The target is a rhodanese-like domain-containing protein from Verrucomicrobiales; the sequence shown may be one domain of it.

Target sequence: MKIIALLLSPLLVTLPVKAEPGKTKTGAIVHLNAREAAQLLIDKDEKKRPLIIDIRTSAEFREGHLEGARQIDFLEDDFSAKIRKLDRTRAYLIHCRSGGRSSHSLALWKKLGFKKVYHLDGGILAWEKARQPVIISKPR

Starting binder, a nanobody, numbered sequentially along the chain: EVQLVESGGGLVQTGDSLRLSCAASGSPDTFYYYAWFRQAPGKQRELVARVFSASYRKYADFAKVRFTISRDTAKQTVYLQMSSLRPEDTAVYYCAVRGDFVKYWGQGTQVTVSS

Folding the sequences together gives this model.
């Protein structure tokens, strides 16, 4: 029996908000460079510190990751289900290796109504280029 | 409407090579994840290979040495180069793409490898 790949969202008419300006002030994604992200993660007010979601593969994560990061693989079929289970009232800092995967994920975070999502522009590569610390689990 | 057009399947002999193609079109205009799956008679559909960008490829164990996935971003096309084919590679091969968190499937193309 054929699988029909014509699942169109019933949202045919509502114009999506074209919203990825570099700075978003209210209820949207906030883009940070590596230094801004690092400062946020050590904010004096612990309530302002986001939870880190690393959306790279398990193999990438094992080679080194930000301290305290939780890994949820963007490329796996259960990605959306796992994001849906997160507490949407918490702030998150999301990243991948170079920003490509995490940029593609932004529509999902918005659709699910997350209160505050920070995007680490340039991913862990930019983080390392800015000489920010990583935890290295296992050399290759 | 998303359309996936698969080609390149057929009947070949053990040791032969085949190249499968799958062209994606429609909305969304950009697909960021391409994959090949296969389903042999009586078995569940299984991943053969997937690619996100040029740098992030994954292969099933049976495919790691003999198969290569590649893509042409400008044409929104994914390829599967299959070498050293074996009778156990006989299956219907399906293209899959992901855009906007929806996975779309092709109709499948039959690959039959005779001994």
């Amino acid at each position: 029996m054929k699988i029909i790949a014509l699942l169109l969202s019933p949202l045919l008419v509502t114009l999506p908000v074209k919203a990825e300006p570099g700075k978003t002030k209210t209820g949207a994604i906030v883009h940070l460079n590596a230094r801004e992200a690092a400062q946020l993660l050590i904010d004096k007010d612990e309530k302002k510190r986001p939870l880190i979601i690393d959306i790279r593969t398990s193999a990438e994560f094992r080679e080194g990751h930000l301290e305290g990061a939780r890994q949820i693989d963007f490329l796996e079929d259960d990605f959306s289900a796992k994001i849906r289970k997160l507490d949407r009232t918490r702030a998150y800092l999301i990243h991948c290796r170079s920003g490509g995967r995490s940029s593609h994920s932004l529509a999902l975070w918005k659709k699910l109504g997350f209160k505050k999502v920070y995007h680490l522009d340039g991913g862990i590569l930019a983080w390392e280029k800015a000489r920010q610390p990583v935890i290295i689990s296992k050399p290759r | 409407e998303v359309q996936l057009v698969e080609s390149g399947g057929g009947l070949v002999q053990t040791g032969d090579s085949l190249r499968l193609s799958c062209a994606a079109s429609g909305s969304p205009d950009t697909f960021y994840y391409y994959a090949w799956f296969r389903q042999a008679p009586g078995k569940q559909r299984e991943l053969v290979a997937r690619v996100f960008s040029a740098s992030y490829r994954k292969y099933a164990d049976f495919a790691k040495v003999r198969f290569t996935i590649s893509r042409d971003t400008a044409k929104q096309t994914v390829y599967l180069q299959m070498s050293s084919l074996r009778p156990e590679d006989t299956a219907v091969y399906y293209c899959a793409v992901r855009g906007d968190f929806v996975k779309y499937w092709g109709q499948g193309t039959q690959v039959t490898v005779s001994s």

Both the predicted complexes and the judgments of stronger or weaker binding come from a computational model; nothing here has been measured.

### Step 1: F to N at position 101

Position 101 lies in CDR3 of the binder. With F to N at position 101, the binder appears to bind the target about as tightly as the starting design, which remains the incumbent. The edit swaps a large aromatic side chain for a small polar one, a drastic change in chemistry. Neither version is placed reliably against the target, however, so there are no contacts to explain why so large a change makes so little predicted difference.

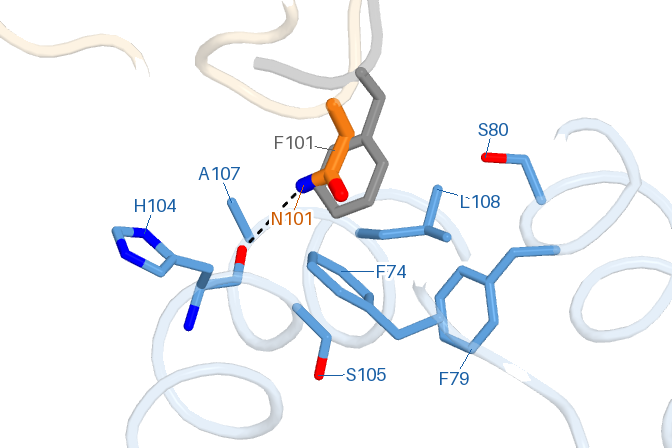
F to N at position 101, with the old side chain in gray, the new one in orange and target residues including F74, F79 and L108 in blue. Dashes in these pictures mark polar contacts in a single prediction; some don't hold up in repeat predictions, and the text doesn't count them.

### Step 2: Y to G at position 32

Position 32 is in CDR1. Against the incumbent, Y to G at position 32 is predicted to leave a poorer binder, and Y32 stays. Glycine has no side chain, so the edit removes both an aromatic ring and a hydroxyl. That loss may be what costs the design, but the model gives no dependable position for either residue on the target, and the contacts cannot confirm it.

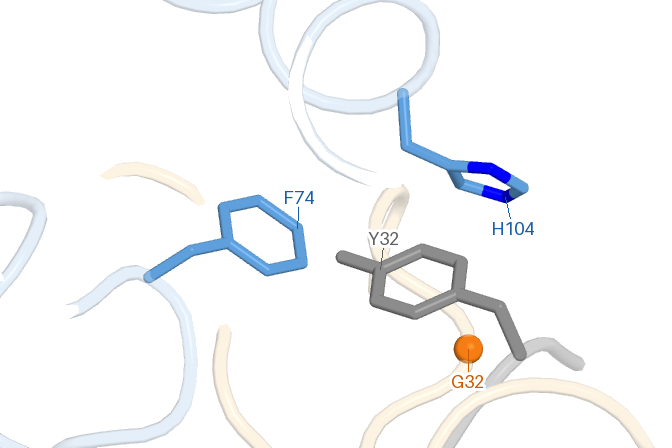
Y to G at position 32 of the binder, drawn with target residues F74 and H104.

### Step 3: F to I at position 52

Position 52 is in CDR2. The variant with F to I at position 52, modelled in complex with the target, is seemingly a weaker binder, so the incumbent keeps F52. Both side chains are hydrophobic, but isoleucine is smaller and lacks the ring. The loss of aromatic surface is a possible reason. With no trustworthy placement before or after the edit, it remains a guess.

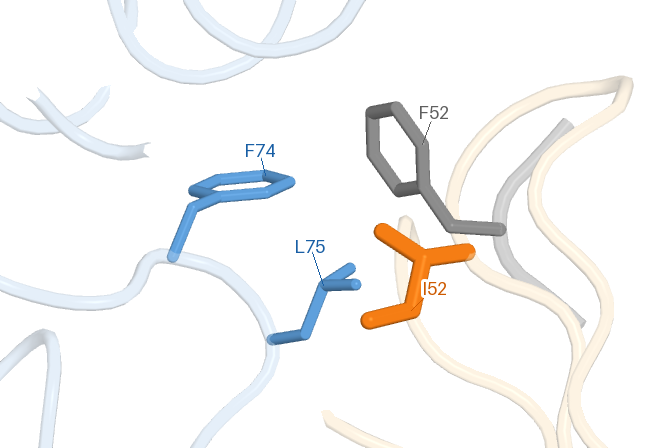
F to I at position 52, with the old binder laid onto the new pose and target residues F74 and L75 drawn.

### Step 4: R to Y at position 98

Position 98 is in CDR3. Checked in silico, R to Y at position 98 looks like a downgrade, and R98 is retained. Tyrosine brings an aromatic ring and a hydroxyl but gives up arginine's positive charge. The missing charge may matter, since the target has acidic residues such as E76 and D77. The modelled interface is too uncertain here to show whether R98 is actually near them.

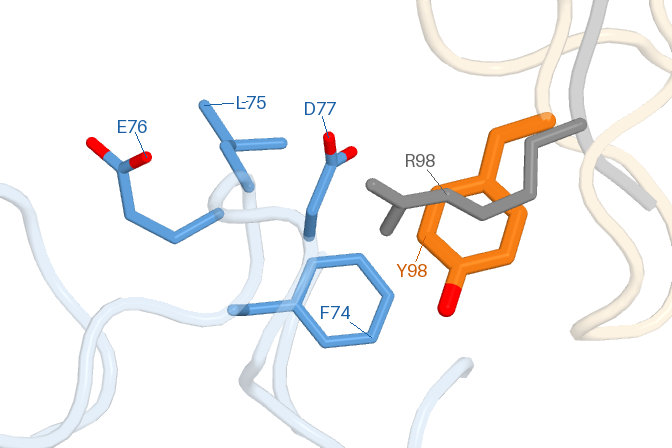
R to Y at position 98 of the binder, drawn with target residues F74, L75, E76 and D77.

### Step 5: F to Y at position 52 and Y to W at position 56

Both edits fall in CDR2. With F to Y at position 52 and Y to W at position 56 together, the binder appears to bind the target less tightly than the incumbent, which is left unchanged. The first edit adds a hydroxyl to an aromatic ring; the second replaces a tyrosine with a bulkier aromatic that lacks the hydroxyl. Neither residue has a settled position on the target, and the pair was made as one change, so the predicted loss cannot be assigned to either edit.

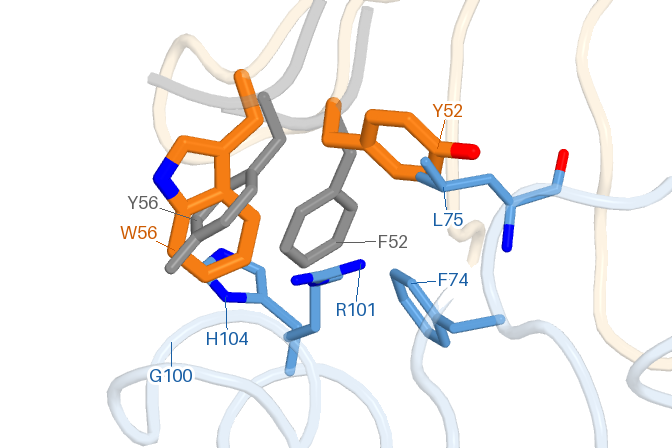
F to Y at position 52 and Y to W at position 56, with the old binder laid onto the new pose near target residues L75, R101 and H104.

### Step 6: Y to W at position 56 and R to T at position 98

This step pairs a CDR2 edit with a CDR3 edit. Against the incumbent, Y to W at position 56 with R to T at position 98 is predicted to leave a poorer binder, and neither edit is kept. Threonine is short and uncharged, so position 98 again loses its positive charge, while tryptophan at position 56 again loses the tyrosine hydroxyl. Either could contribute. The edits are not separated, and no reliable contacts are available to choose between them.

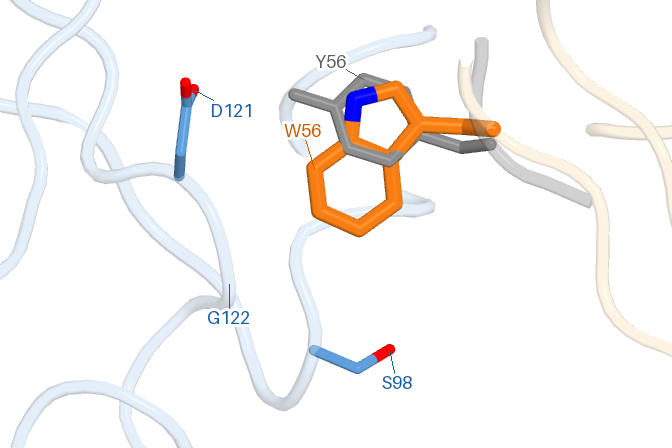
Y to W at position 56, with the old binder laid onto the new pose and target residues S98, D121 and G122 drawn.

### Step 7: Y to I at position 104

Position 104 is near the end of CDR3. The variant with Y to I at position 104, modelled in complex with the target, is seemingly a weaker binder, and Y104 stays in the incumbent. The edit replaces a polar aromatic side chain with a purely aliphatic one. No well-defined contact with the target is seen for either residue, so the contacts leave this result unexplained.

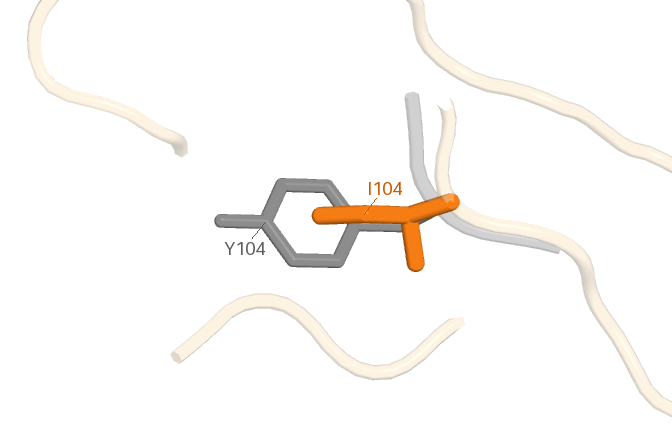
Y to I at position 104, with the old binder laid onto the new pose and no target residue close enough to be drawn.

### Step 8: Y to L at position 33

Position 33 is in CDR1, next to Y32. Checked in silico, Y to L at position 33 looks like an upgrade, and the variant becomes the incumbent. Y33 has no dependable placement, whereas L33 is modelled just within reach of L75 on the target. An aliphatic side chain suits a leucine neighbor, which may help. The contact is marginal, though, and seems too slight to account for the whole gain.

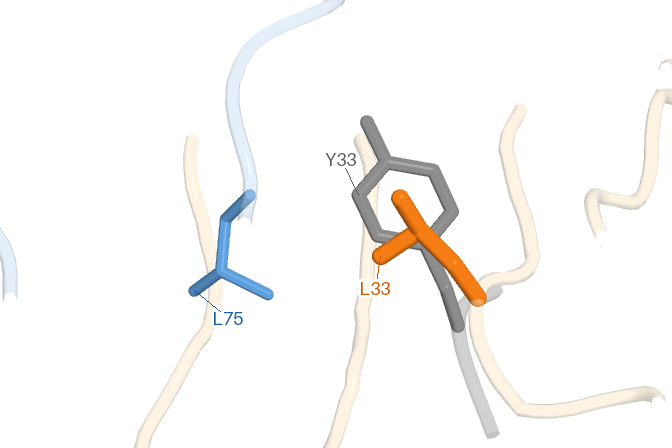
Y to L at position 33 of the binder, drawn with target residue L75.

### Step 9: R to I at position 57 and F to M at position 101

The first edit is in CDR2, the second in CDR3. With R to I at position 57 and F to M at position 101, the binder appears to bind the target more tightly, and both edits are carried forward. Position 57 has no lasting contact with the target in either version. At position 101, the incumbent's F101 sits against L108 of the target, while M101 is modelled against F74, F79 and L108. Methionine's hydrophobic side chain suits these neighbors, a plausible reason for the gain. Since the edits came together, a share from position 57 cannot be excluded.

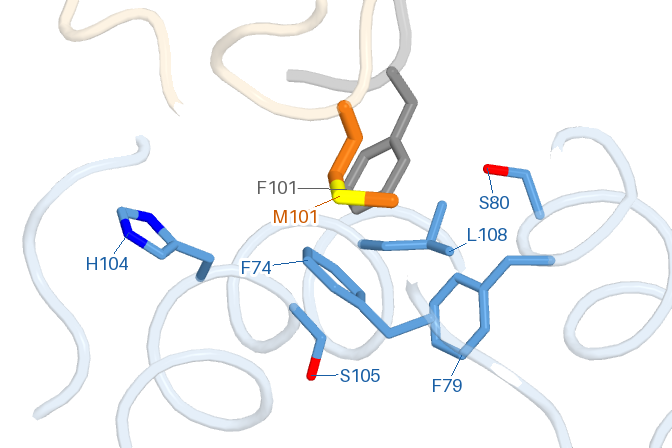
F to M at position 101 of the binder, drawn with target residues including F74, F79 and L108.

### Step 10: F to Y at position 52 and D to S at position 100

These edits are in CDR2 and CDR3. Against the incumbent, F to Y at position 52 with D to S at position 100 is predicted to leave a better binder, and both are kept. F52 already lies against the target's L75, R101 and H104. Y52 keeps those contacts, adds F74, and forms hydrogen bonds with H104 and with the backbone of R101. D100 has no consistent contact, while S100 comes only marginally close to A107 and L108. Elsewhere, M101 gains K111 but loses F79, and Y32 loses F74. The added hydroxyl at position 52 offers a likely reason, although the effect of removing the negative charge at position 100 is not isolated.

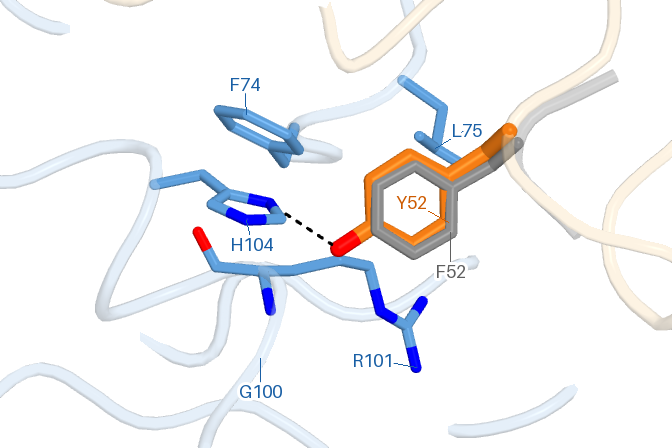
F to Y at position 52 of the binder, drawn with target residues F74, L75, G100, R101 and H104.

### Step 11: R to G at position 98 and S to M at position 100

Both edits are in CDR3. The variant with R to G at position 98 and S to M at position 100, modelled in complex with the target, is seemingly a far weaker binder, and the incumbent stands. Before the edits, the side chain of R98 hydrogen-bonds to the backbone of F74 on the target, and S100 makes slight contact with A107 and L108. Afterwards, neither position can be placed with confidence. Glycine cannot supply the side-chain hydrogen bond, which may explain part of the loss, but the larger, hydrophobic M100 could also be responsible.

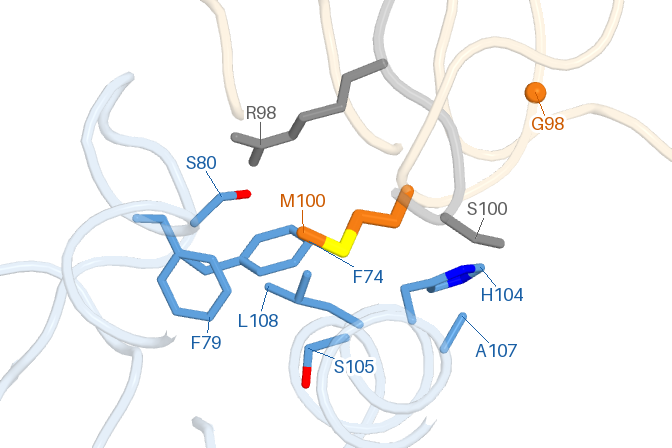
R to G at position 98 and S to M at position 100, drawn with target residues including F74, H104, A107 and L108.

### Step 12: L to I at position 33

This edit returns to CDR1. Checked in silico, L to I at position 33 looks like an upgrade, and I33 enters the incumbent. The two side chains are the same size and equally aliphatic, differing only in where they branch, and both rest against the target's L75. The direct contact is therefore unchanged. Elsewhere, S100 of the binder gains a contact with S105 of the target. A slightly better fit of the branched side chain is possible, but the listed contacts do not demonstrate it.

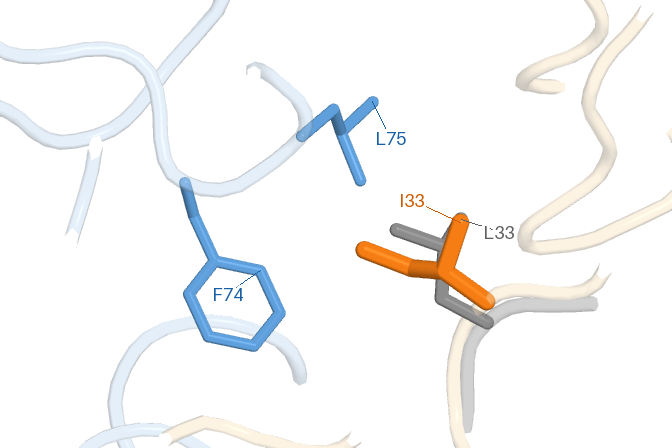
L to I at position 33 of the binder, drawn with target residues F74 and L75.

### Step 13: R to Y at position 98

With R to Y at position 98, the binder appears to bind the target far less tightly, and R98 is kept. The arginine side chain hydrogen-bonds to the backbone of F74. Y98 instead forms a hydrogen bond with D77, so the position still has a polar partner. Meanwhile, S100 loses S105 and M101 loses A107. Tyrosine lacks the positive charge that would suit this acidic part of the target, which may be why the new bond does not compensate.

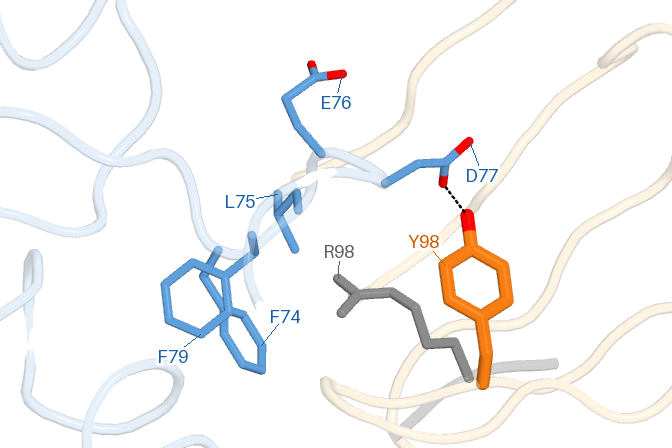
R to Y at position 98 of the binder, drawn with target residues F74, L75, E76, D77 and F79.

### Step 14: Y to W at position 32

Against the incumbent, Y to W at position 32 is predicted to leave the binder about the same, and Y32 is retained. Both side chains lie against H104 of the target. Tryptophan is larger and has no hydroxyl, but it is still aromatic. The shared aromatic character probably explains the similar result.

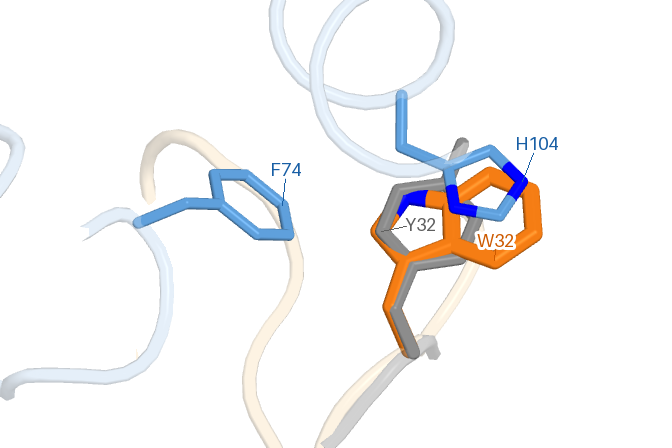
Y to W at position 32 of the binder, drawn with target residues F74 and H104.

### Step 15: M to Y at position 101

The variant with M to Y at position 101, modelled in complex with the target, is seemingly a stronger binder, and it becomes the incumbent. M101 and Y101 touch the same three target residues: A107, L108 and K111. What changes is the side chain, now aromatic and polar at its tip, and a neighbor: S100 gains a hydrogen bond from its side chain to the backbone of H104. That extra bond may account for some of the improvement.

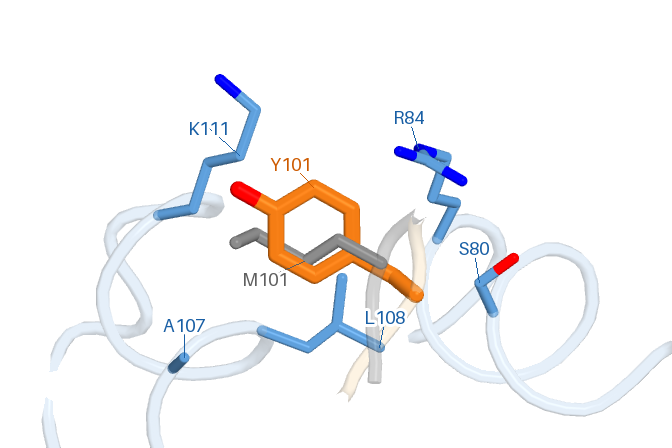
M to Y at position 101 of the binder, drawn with target residues S80, R84, A107, L108 and K111.

### Step 16: Y to T at position 32 and R to G at position 50

These edits are in CDR1 and CDR2. Checked in silico, Y to T at position 32 with R to G at position 50 looks like a severe downgrade, and neither is adopted. In the incumbent, Y32 lies against H104, while R50 forms a salt bridge with E76, hydrogen-bonds to the backbone of L75 and rests against L75 as well. In the variant, neither position has a reliable placement. Losing the charge at position 50 is a likely contributor, but the aromatic ring at position 32 goes at the same time, so the damage cannot be divided between them.

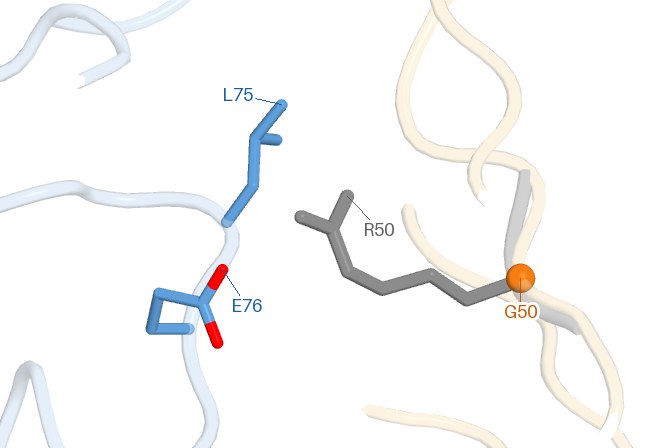
R to G at position 50, with the variant laid onto the earlier design's pose and target residues L75 and E76 drawn.

### Final design

The best design overall is the incumbent from Step 15. It differs from the starting binder by I33, Y52, I57, S100 and Y101, is predicted to bind far better, and has a confidently modelled interface.

Final binder sequence: EVQLVESGGGLVQTGDSLRLSCAASGSPDTFYIYAWFRQAPGKQRELVARVYSASYIKYADFAKVRFTISRDTAKQTVYLQMSSLRPEDTAVYYCAVRGSYVKYWGQGTQVTVSS

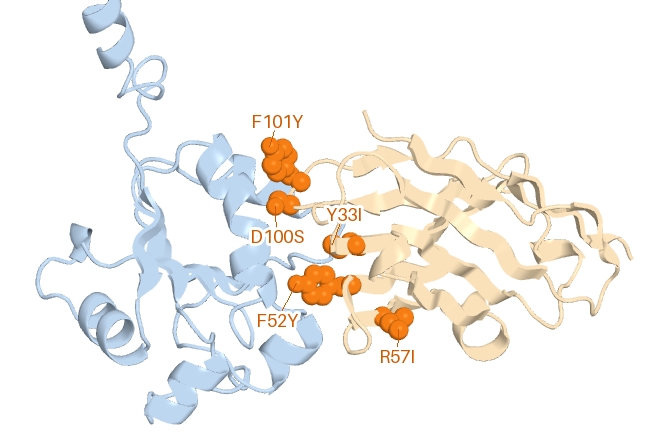
The whole final complex, with the target in pale blue, the binder in pale orange and the side chains that differ from the start as orange spheres.

### What this target wants from a binder

The predictions favor positive charge facing the target's acidic residues. In the final model, R50 and K58 form salt bridges with E76, and K103 forms one with D77. R98 hydrogen-bonds to the backbones of F74 and E76. The case for R98 is the strongest: tyrosine alone is predicted to be worse in two different backgrounds, and threonine and glycine both appear in losing pairs. R50 was edited only alongside position 32, while K58 and K103 were never varied, so their importance rests on contacts alone.

Beside this charged patch, L75 favors an aliphatic partner at position 33, where leucine improves on tyrosine and isoleucine on leucine. Position 32 favors an aromatic side chain against H104: tyrosine and tryptophan are predicted to be equivalent, glycine is worse, and threonine fails in a pair.

At position 52, tyrosine looks best suited, touching L75, R101 and H104 and hydrogen-bonding to H104. Its support is qualified, because it appears in one winning pair and one losing pair. Y56 contacts E60, L75 and R101 and hydrogen-bonds to E60 and R101. Tryptophan there appears only in losing pairs, so keeping tyrosine is the cautious choice.

In CDR3, position 101 favors a large side chain that can cover A107, L108 and K111, with tyrosine predicted to beat methionine. Asparagine matched phenylalanine in the starting design, but without a reliable pose that result says little about this contact. Serine at position 100 can hydrogen-bond to the backbone of H104, though both edits there came in pairs.

The predictions advise against giving up the arginine at position 98 or the aromatic ring at position 32. They also urge caution over removing R50, or placing a bulky hydrophobic residue at position 100. Y104 is best left alone, although the contacts do not show why.